User: The target is an immunity protein Imm33 domain-containing protein from Microbacteriaceae.

Target sequence: MDGELTVGASLSLIGGAWSWPVHGLRHPPTTHTTGWYLWTGELSDADDFFLPWHLSHVLERLPLLGRVLESPPGSRFVVAPGYEDVWHDPSLSDV

Starting nanobody, numbered sequentially: EVQLAESGGGLVEPGGSLRLSCAASGRGFFILTMGWGRQAPGKQRELVATIKYSGRTDYVDSVKGRFTISRDNAKNTVYLQMNSLKPEDTAVYYCNALYLDSDSELPDSWGQGTQVTVSS

The predicted pose of the binder on its target:
Amino acid sequence: MDGELTVGASLSLIGGAWSWPVHGLRHPPTTHTTGWYLWTGELSDADDFFLPWHLSHVLERLPLLGRVLESPPGSRFVVAPGYEDVWHDPSLSDV
Amino acid sequence: EVQLAESGGGLVEPGGSLRLSCAASGRGFFILTMGWGRQAPGKQRELVATIKYSGRTDYVDSVKGRFTISRDNAKNTVYLQMNSLKPEDTAVYYCNALYLDSDSELPDSWGQGTQVTVSS
């Protein structure tokens, strides 16, 4: 996957003041995005909740996510050290 | 830490039903897996049903088809619907939660238990 592609990442995750678990969900990708959205804590509908972050920086900071980020569109996950739950959410793909 | 409060136990005739509930209290923790264990008199505690955050479940064979576990992630609450109860289901039922604490450890917690008695 091209490391210059982006994910949407919550400010809590980008800013380094976060705690596990990391949540993720994947919409269909576009020209410049992986379709991934990553966050910690409570999910918010705020327009600025997710900010763009390069996939290469995500993998550098969160190497634990490497395998799970290969999951196809429609996937969701909850990950922490020693814990991984990955599943399909049909609402992410069928719209 | 995470505190677990069970309810819904009681006395029921064979073939009857009970619904157990367990609420986890405490903000700042993320509850990963919830479940139910039971301990009959003179026996060791056994885990009978678990449910992950995703809703994926697992059961021991002796309760499959009779017990259904479910959870409400918004309320950090787990339920156990127990149908077709048998005398051998008599036990104290304990709520269990695997959670992530502030040190990124995966401790689990057990409730105080609720008695289920299946007797004529």
């Amino acid at each position: 996957m091209d490391g210059e592609l982006t994910v949407g990442a919550s400010l809590s995750l980008i800013g380094g003041a976060w705690s596990w678990p990391v949540h993720g969900l994947r919409h269909p990708p576009t020209t410049h995005t992986t379709g991934w959205y990553l966050w910690t804590g409570e999910l918010s509908d705020a327009d600025d909740f997710f900010l763009p972050w390069h996939l290469s920086h995500v993998l550098e900071r969160l190497p634990l996510l490497g395998r799970v980020l290969e999951s196809p569109p429609g996937s969701r996950f909850v990950v922490a050290p020693g814990y991984e739950d990955v599943w399909h959410d049909p609402s992410l793909s069928d719209v | 830490e995470v505190q677990l409060a069970e309810s819904g136990g009681g006395l029921v005739e064979p073939g009857g039903s009970l619904r157990l509930s367990c609420a986890a209290s405490g903000r700042g923790f993320f509850i990963l897996t919830m479940g139910w264990g039971r301990q009959a008199p003179g026996k060791q505690r056994e885990l009978v049903a678990t449910i992950k955050y995703s809703g994926r479940t697992d059961y021991v064979d002796s309760v499959k088809g009779r017990f259904t576990i479910s959870r409400d992630n918004a309320k950090n609450t787990v339920y156990l619907q127990m149908n077709s109860l048998k005398p051998e289901d008599t036990a104290v039922y304990y709520c269990n939660a695997l959670y992530l604490d502030s040190d990124s450890e995966l401790p689990d917690s057990w409730g105080q238990g609720t008695q289920v008695t299946v007797s004529s």

Reply: Every structure and change in binding described here is computed, not measured.

User: I'm thinking about L100W in the binder's CDR3, where leucine rests against the target's W20, P21 and A80. Is it worth it?

Reply: Probably, yes. A gain in binding is predicted. W100 keeps W20 and A80 and trades P21 for P81. The binder's L32 now meets P21, and its Y53 gains a backbone hydrogen bond to target Y83. The broad ring probably covers this nonpolar patch more fully. This mutant becomes the template, the design to beat.

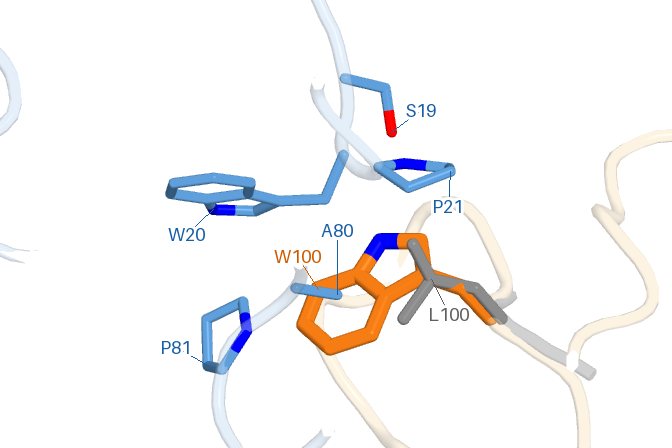
L100W beside target W20, P21, A80 and P81, with the old side chain gray, the new one orange and target residues blue. In every panel, a dashed line is a polar contact in that particular model; a bond that most other predictions lack is treated as absent in the text.

User: In CDR3, S102 grazes target S19 and L106 lies against G82. Does S102T with L106E enhance binding?

Reply: No, it is predicted to reduce binding. T102 still grazes S19, and E106 only skims P81 and G82, although the binder's F30 gains contact with V78. A charged group may be a poor replacement for leucine against glycine, but neither substitution is tested alone.

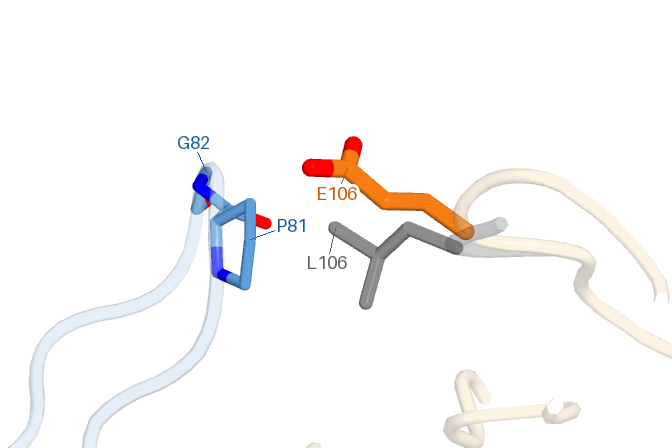
L106E near target P81 and G82.

User: If we swap in L98N and L106I, does the binder hold on any differently? L98 just brushes target Y83, and L106 sits on G82.

Reply: Not really; the predicted hold is about the same, so the template stays. N98 makes no lasting contact, I106 reaches both G82 and Y83, and the binder's L32 loses a backbone hydrogen bond to Y83. Small gains and losses may cancel.

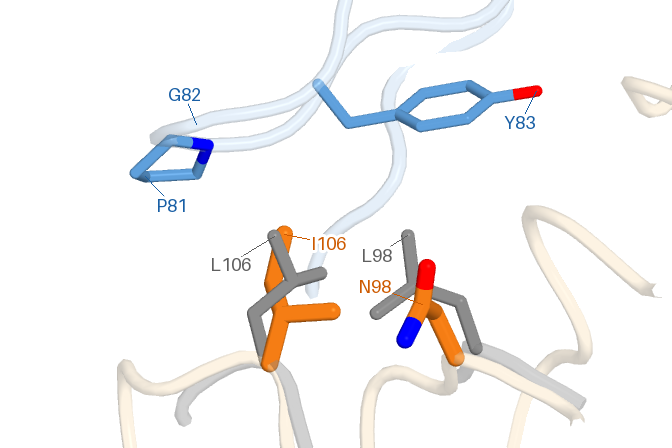
L106I and L98N near target P81, G82 and Y83.

User: F30 in CDR1 presses against target P21 and H23. My claim is that F30L binds better than the template. Agree or disagree?

Reply: Disagree; it is predicted to bind far worse, and the mutant cannot be placed reliably on the target. Leucine is also hydrophobic, so the size and flat face of phenylalanine probably matter against the proline and histidine rings.

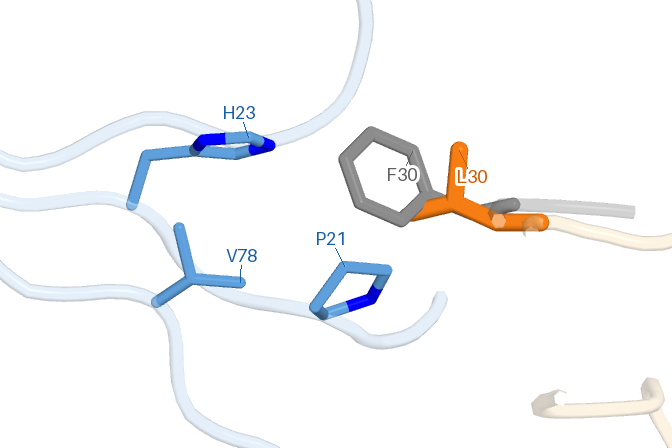
F30L beside target P21, H23 and V78.

User: T33 in CDR1 lightly touches target Y83, and W100 covers W20, A80 and P81. With T33S and W100L, would the complex be more or less stable?

Reply: Less stable, by prediction. S33 has no persistent contact, L100 returns to W20, P21 and A80, and the binder's L32 lets go of P21. Undoing the tryptophan gain is the likely cause, though T33S may contribute.

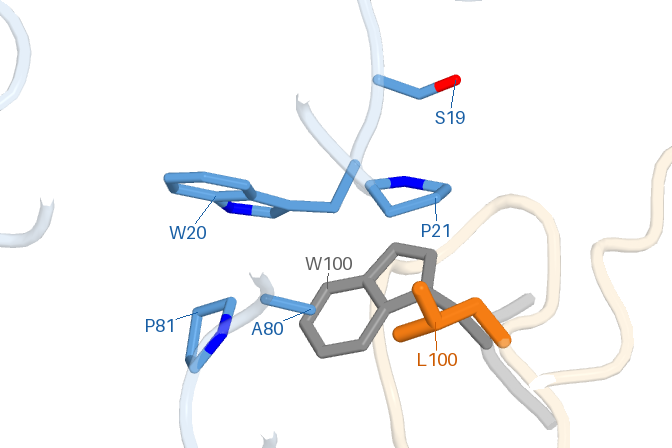
W100L beside target W20, P21, A80 and P81.

User: S54 in CDR2 hydrogen-bonds to target D85 through both backbone and side chain, and leans on W87. Is S54R worth it?

Reply: Probably not; binding is predicted to fall sharply, and no dependable binding position emerges. Arginine could in principle pair with aspartate, but this spot seems to need serine's small size and close hydrogen bonding.

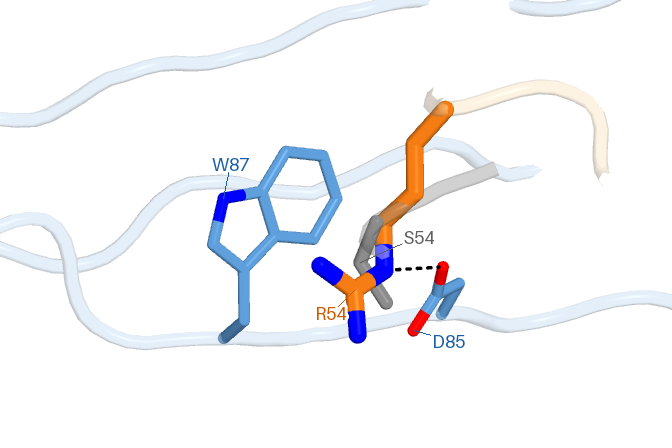
S54R near target D85 and W87.

User: Does L32R with S54K enhance binding? L32 in CDR1 contacts target P21 and Y83, with a backbone hydrogen bond to the latter, while S54 holds D85 and W87.

Reply: No, a large reduction is predicted, with the arrangement of the complex left uncertain. Arginine may sit badly among those rings, and lysine may crowd the serine's site. This mutant cannot separate the two effects.

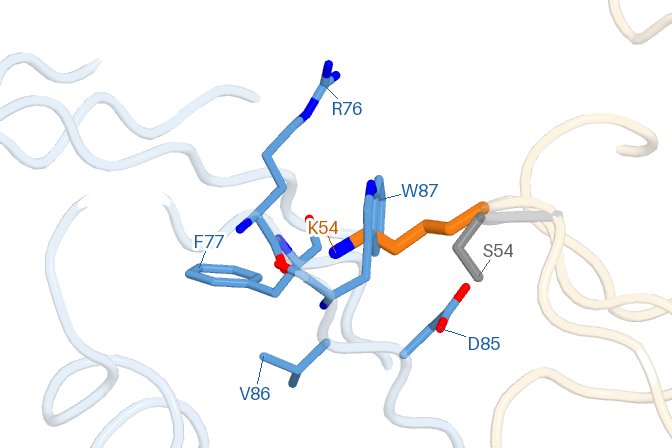
S54K laid onto the template's pose, near target D85, V86 and W87.

User: If we swap in S54T and S102N, at the serines facing target D85 and W87 and grazing S19 respectively, does the hold change?

Reply: Yes, it is predicted to lose much of its hold, and there is no trustworthy placement. Threonine keeps a hydroxyl, so even an added methyl may be too much at 54, though S102N could share the responsibility.

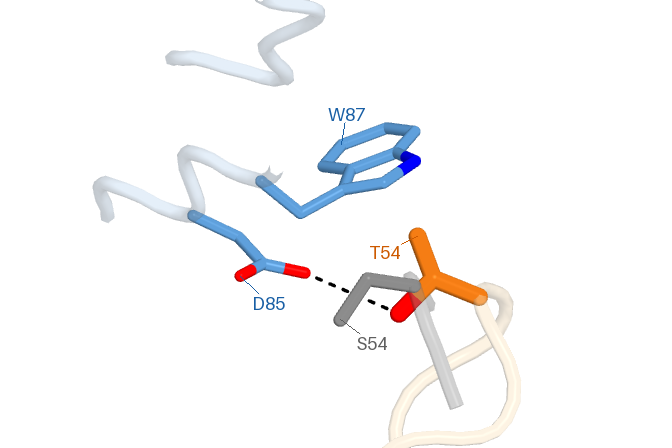
S54T beside target D85 and W87.

User: W100 lies on target W20, A80 and P81, while S104 in CDR3 has no regular partner. I claim W100L with S104G is a better binder. Agree?

Reply: Disagree; it is expected to bind worse, and its position on the target is unclear. Both mutants that restore L100 fall behind, which fits a preference for tryptophan. Glycine might also loosen the loop.

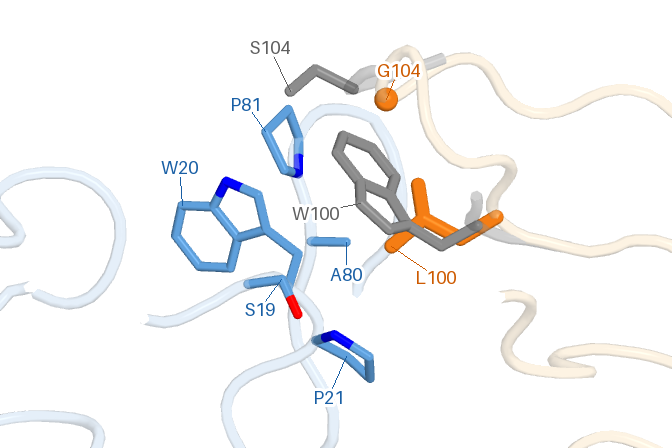
W100L and S104G, shown with target S19, W20, P21, A80 and P81.

User: S54 engages target D85 and W87, and L106 rests on G82. Would S54L with L106M make the complex more or less stable?

Reply: Much less stable in the prediction, which yields no convincing complex. Leucine adds bulk at 54 and has no hydroxyl to offer D85. That is the likelier problem, though methionine's effect is not isolated.

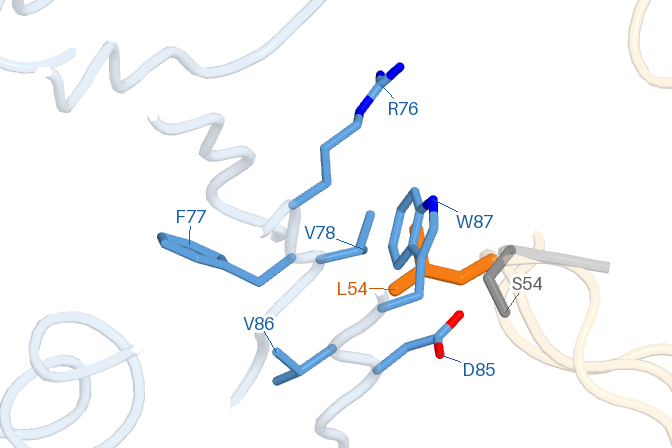
S54L laid onto the template's pose, near target V78, D85 and W87.

User: Y53 in CDR2 nestles against target V78 and W87 and makes backbone hydrogen bonds to Y83 and D85. Is Y53R worth it?

Reply: Probably not; a steep fall in binding is predicted, without a reliable docking position. A flexible, charged chain presumably cannot replace the ring against these nonpolar residues, and losing that support may unsettle the backbone bonds.

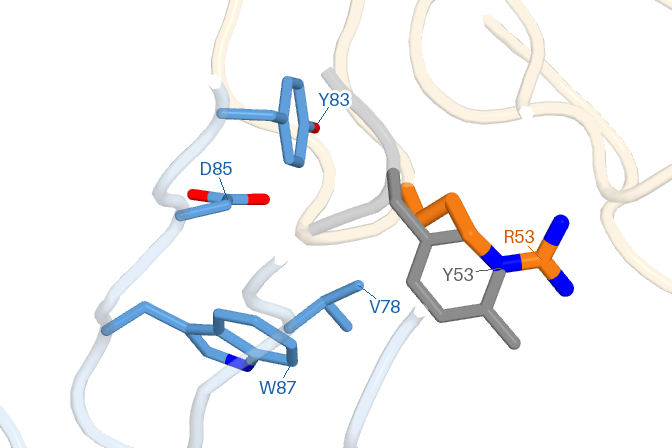
Y53R near target V78, Y83, D85 and W87.

User: S102 makes only glancing contact with target S19. Does S102R enhance binding?

Reply: No, predicted binding is essentially unaltered, and the template stays. R102 settles against S19 and hydrogen-bonds to the backbone of target W18, while the binder's Y53 loses its backbone bond to Y83. This edge appears to have room for a long side chain, but the extra contact brings no net benefit.

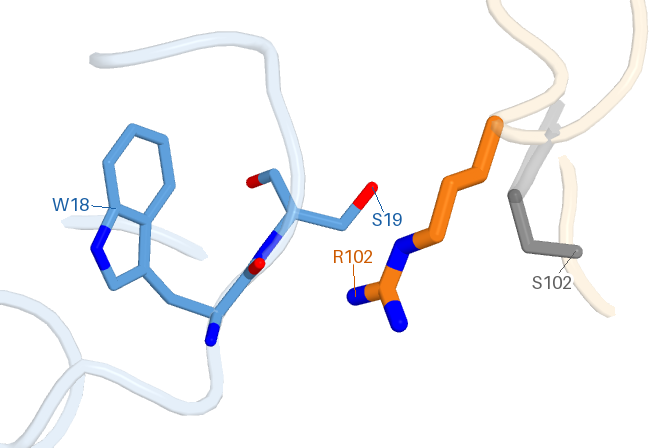
S102R beside target W18 and S19.

User: If we swap in S54K alone, replacing the serine bound to target D85 and touching W87, does the binder hold on any differently?

Reply: Yes, its predicted hold is far weaker, and its placement is again unresolved. Lysine is enough to cause a large loss, so the earlier pairing says little about L32R. Every replacement at 54 is larger than serine, which suggests a tight space.

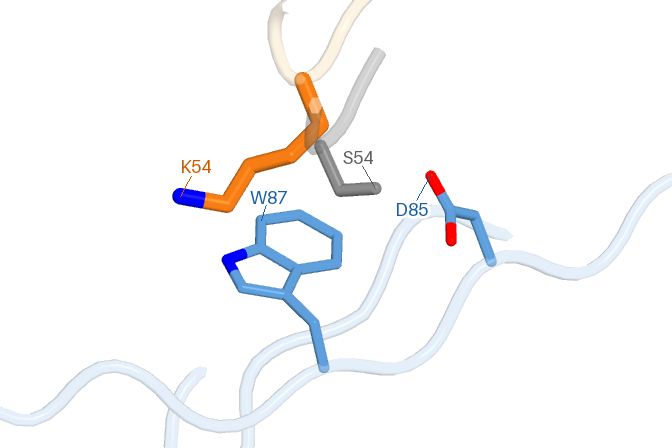
S54K near target D85 and W87.

User: T33 skims target Y83. R56 in CDR2 forms a salt bridge with D85 and a hydrogen bond to the backbone of V86. I claim T33R with R56S beats the template. Agree?

Reply: Agree, it is predicted to bind better, and it becomes the template. R33 still only skims Y83, and S56 has no lasting contact. The contacts don't explain the gain, and neither substitution can take sole credit. The salt bridge appears dispensable, at least alongside R33.

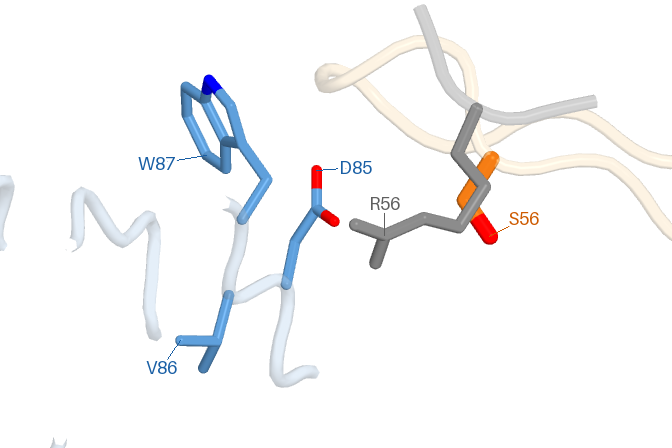
R56S near target D85, V86 and W87.

User: Neither S104 nor E105 in CDR3 touches the target consistently. Would S104D with E105Q make the complex more or less stable?

Reply: More stable, according to the prediction, so both are carried into the template. D104 brushes target S19 and Q105 stays clear. The pair moves a negative charge one place along the loop, but such faint contact leaves the gain unexplained.

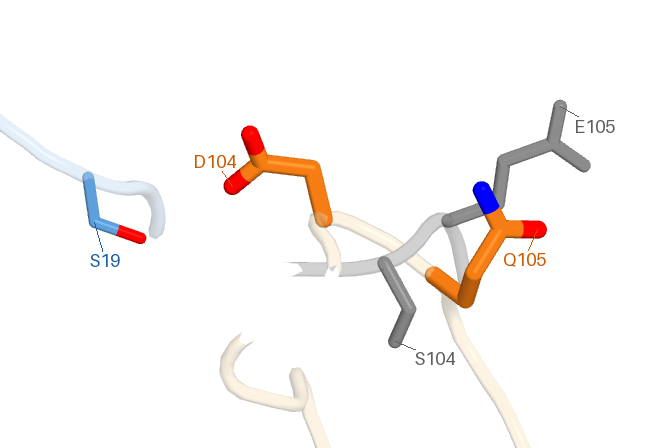
S104D and E105Q near target S19.

User: I'm thinking about Y53V with L106F. Y53 contacts target V78 and W87, with backbone bonds to Y83 and D85, and L106 lies on G82. Worth it?

Reply: Probably not; binding is predicted to drop a long way. V53 keeps only W87, and F106 meets Y83 instead of G82. Valine is probably too short to do the ring's job, consistent with the loss for Y53R, though L106F may contribute.

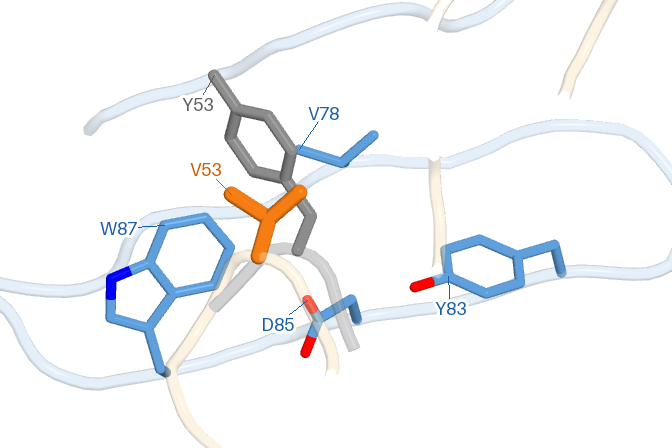
Y53V near target V78, Y83, D85 and W87.

User: Which design is best overall?

Reply: The one carrying T33R, R56S, L100W, S104D and E105Q. It is predicted to bind far better than the start, with moderate confidence in the modelled interface.

Final sequence: EVQLAESGGGLVEPGGSLRLSCAASGRGFFILRMGWGRQAPGKQRELVATIKYSGSTDYVDSVKGRFTISRDNAKNTVYLQMNSLKPEDTAVYYCNALYWDSDDQLPDSWGQGTQVTVSS

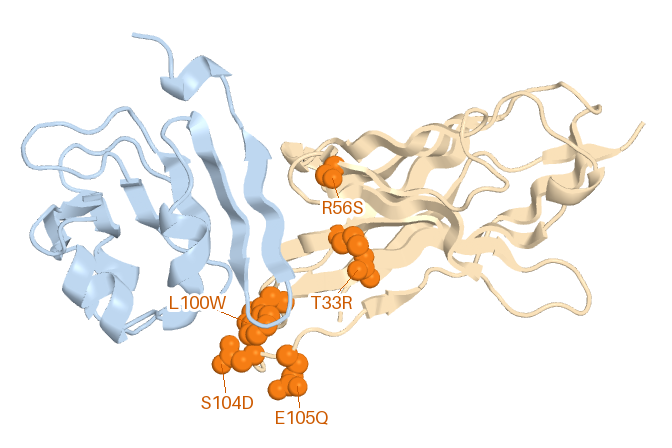
The final complex, with the target pale blue, the binder pale orange and the changed side chains as orange spheres.

User: What does this target want from a binder?

Reply: The predictions favor aromatic side chains on its nonpolar patches: the binder's F30 on P21 and H23, Y53 on V78 and W87, and W100 on W20, A80 and P81. Around the target's D85 strand they favor close hydrogen bonding, from a small serine at 54 and the backbones of Y53 and L32. The binder's K52 also lies against D85 and bonds to the backbone of E84.

Aliphatic residues appear to suit 32, against target P21 and Y83, and 106, against G82, though the evidence is less direct. Binder positions 33, 56, 102, 104 and 105 leave room for change, with gains predicted for the pairs R33 with S56 and D104 with Q105.

The predictions argue against replacing the rings at 30, 53 or 100, enlarging 54, or adding positive charge at 53 or 54 simply because target D85 is near.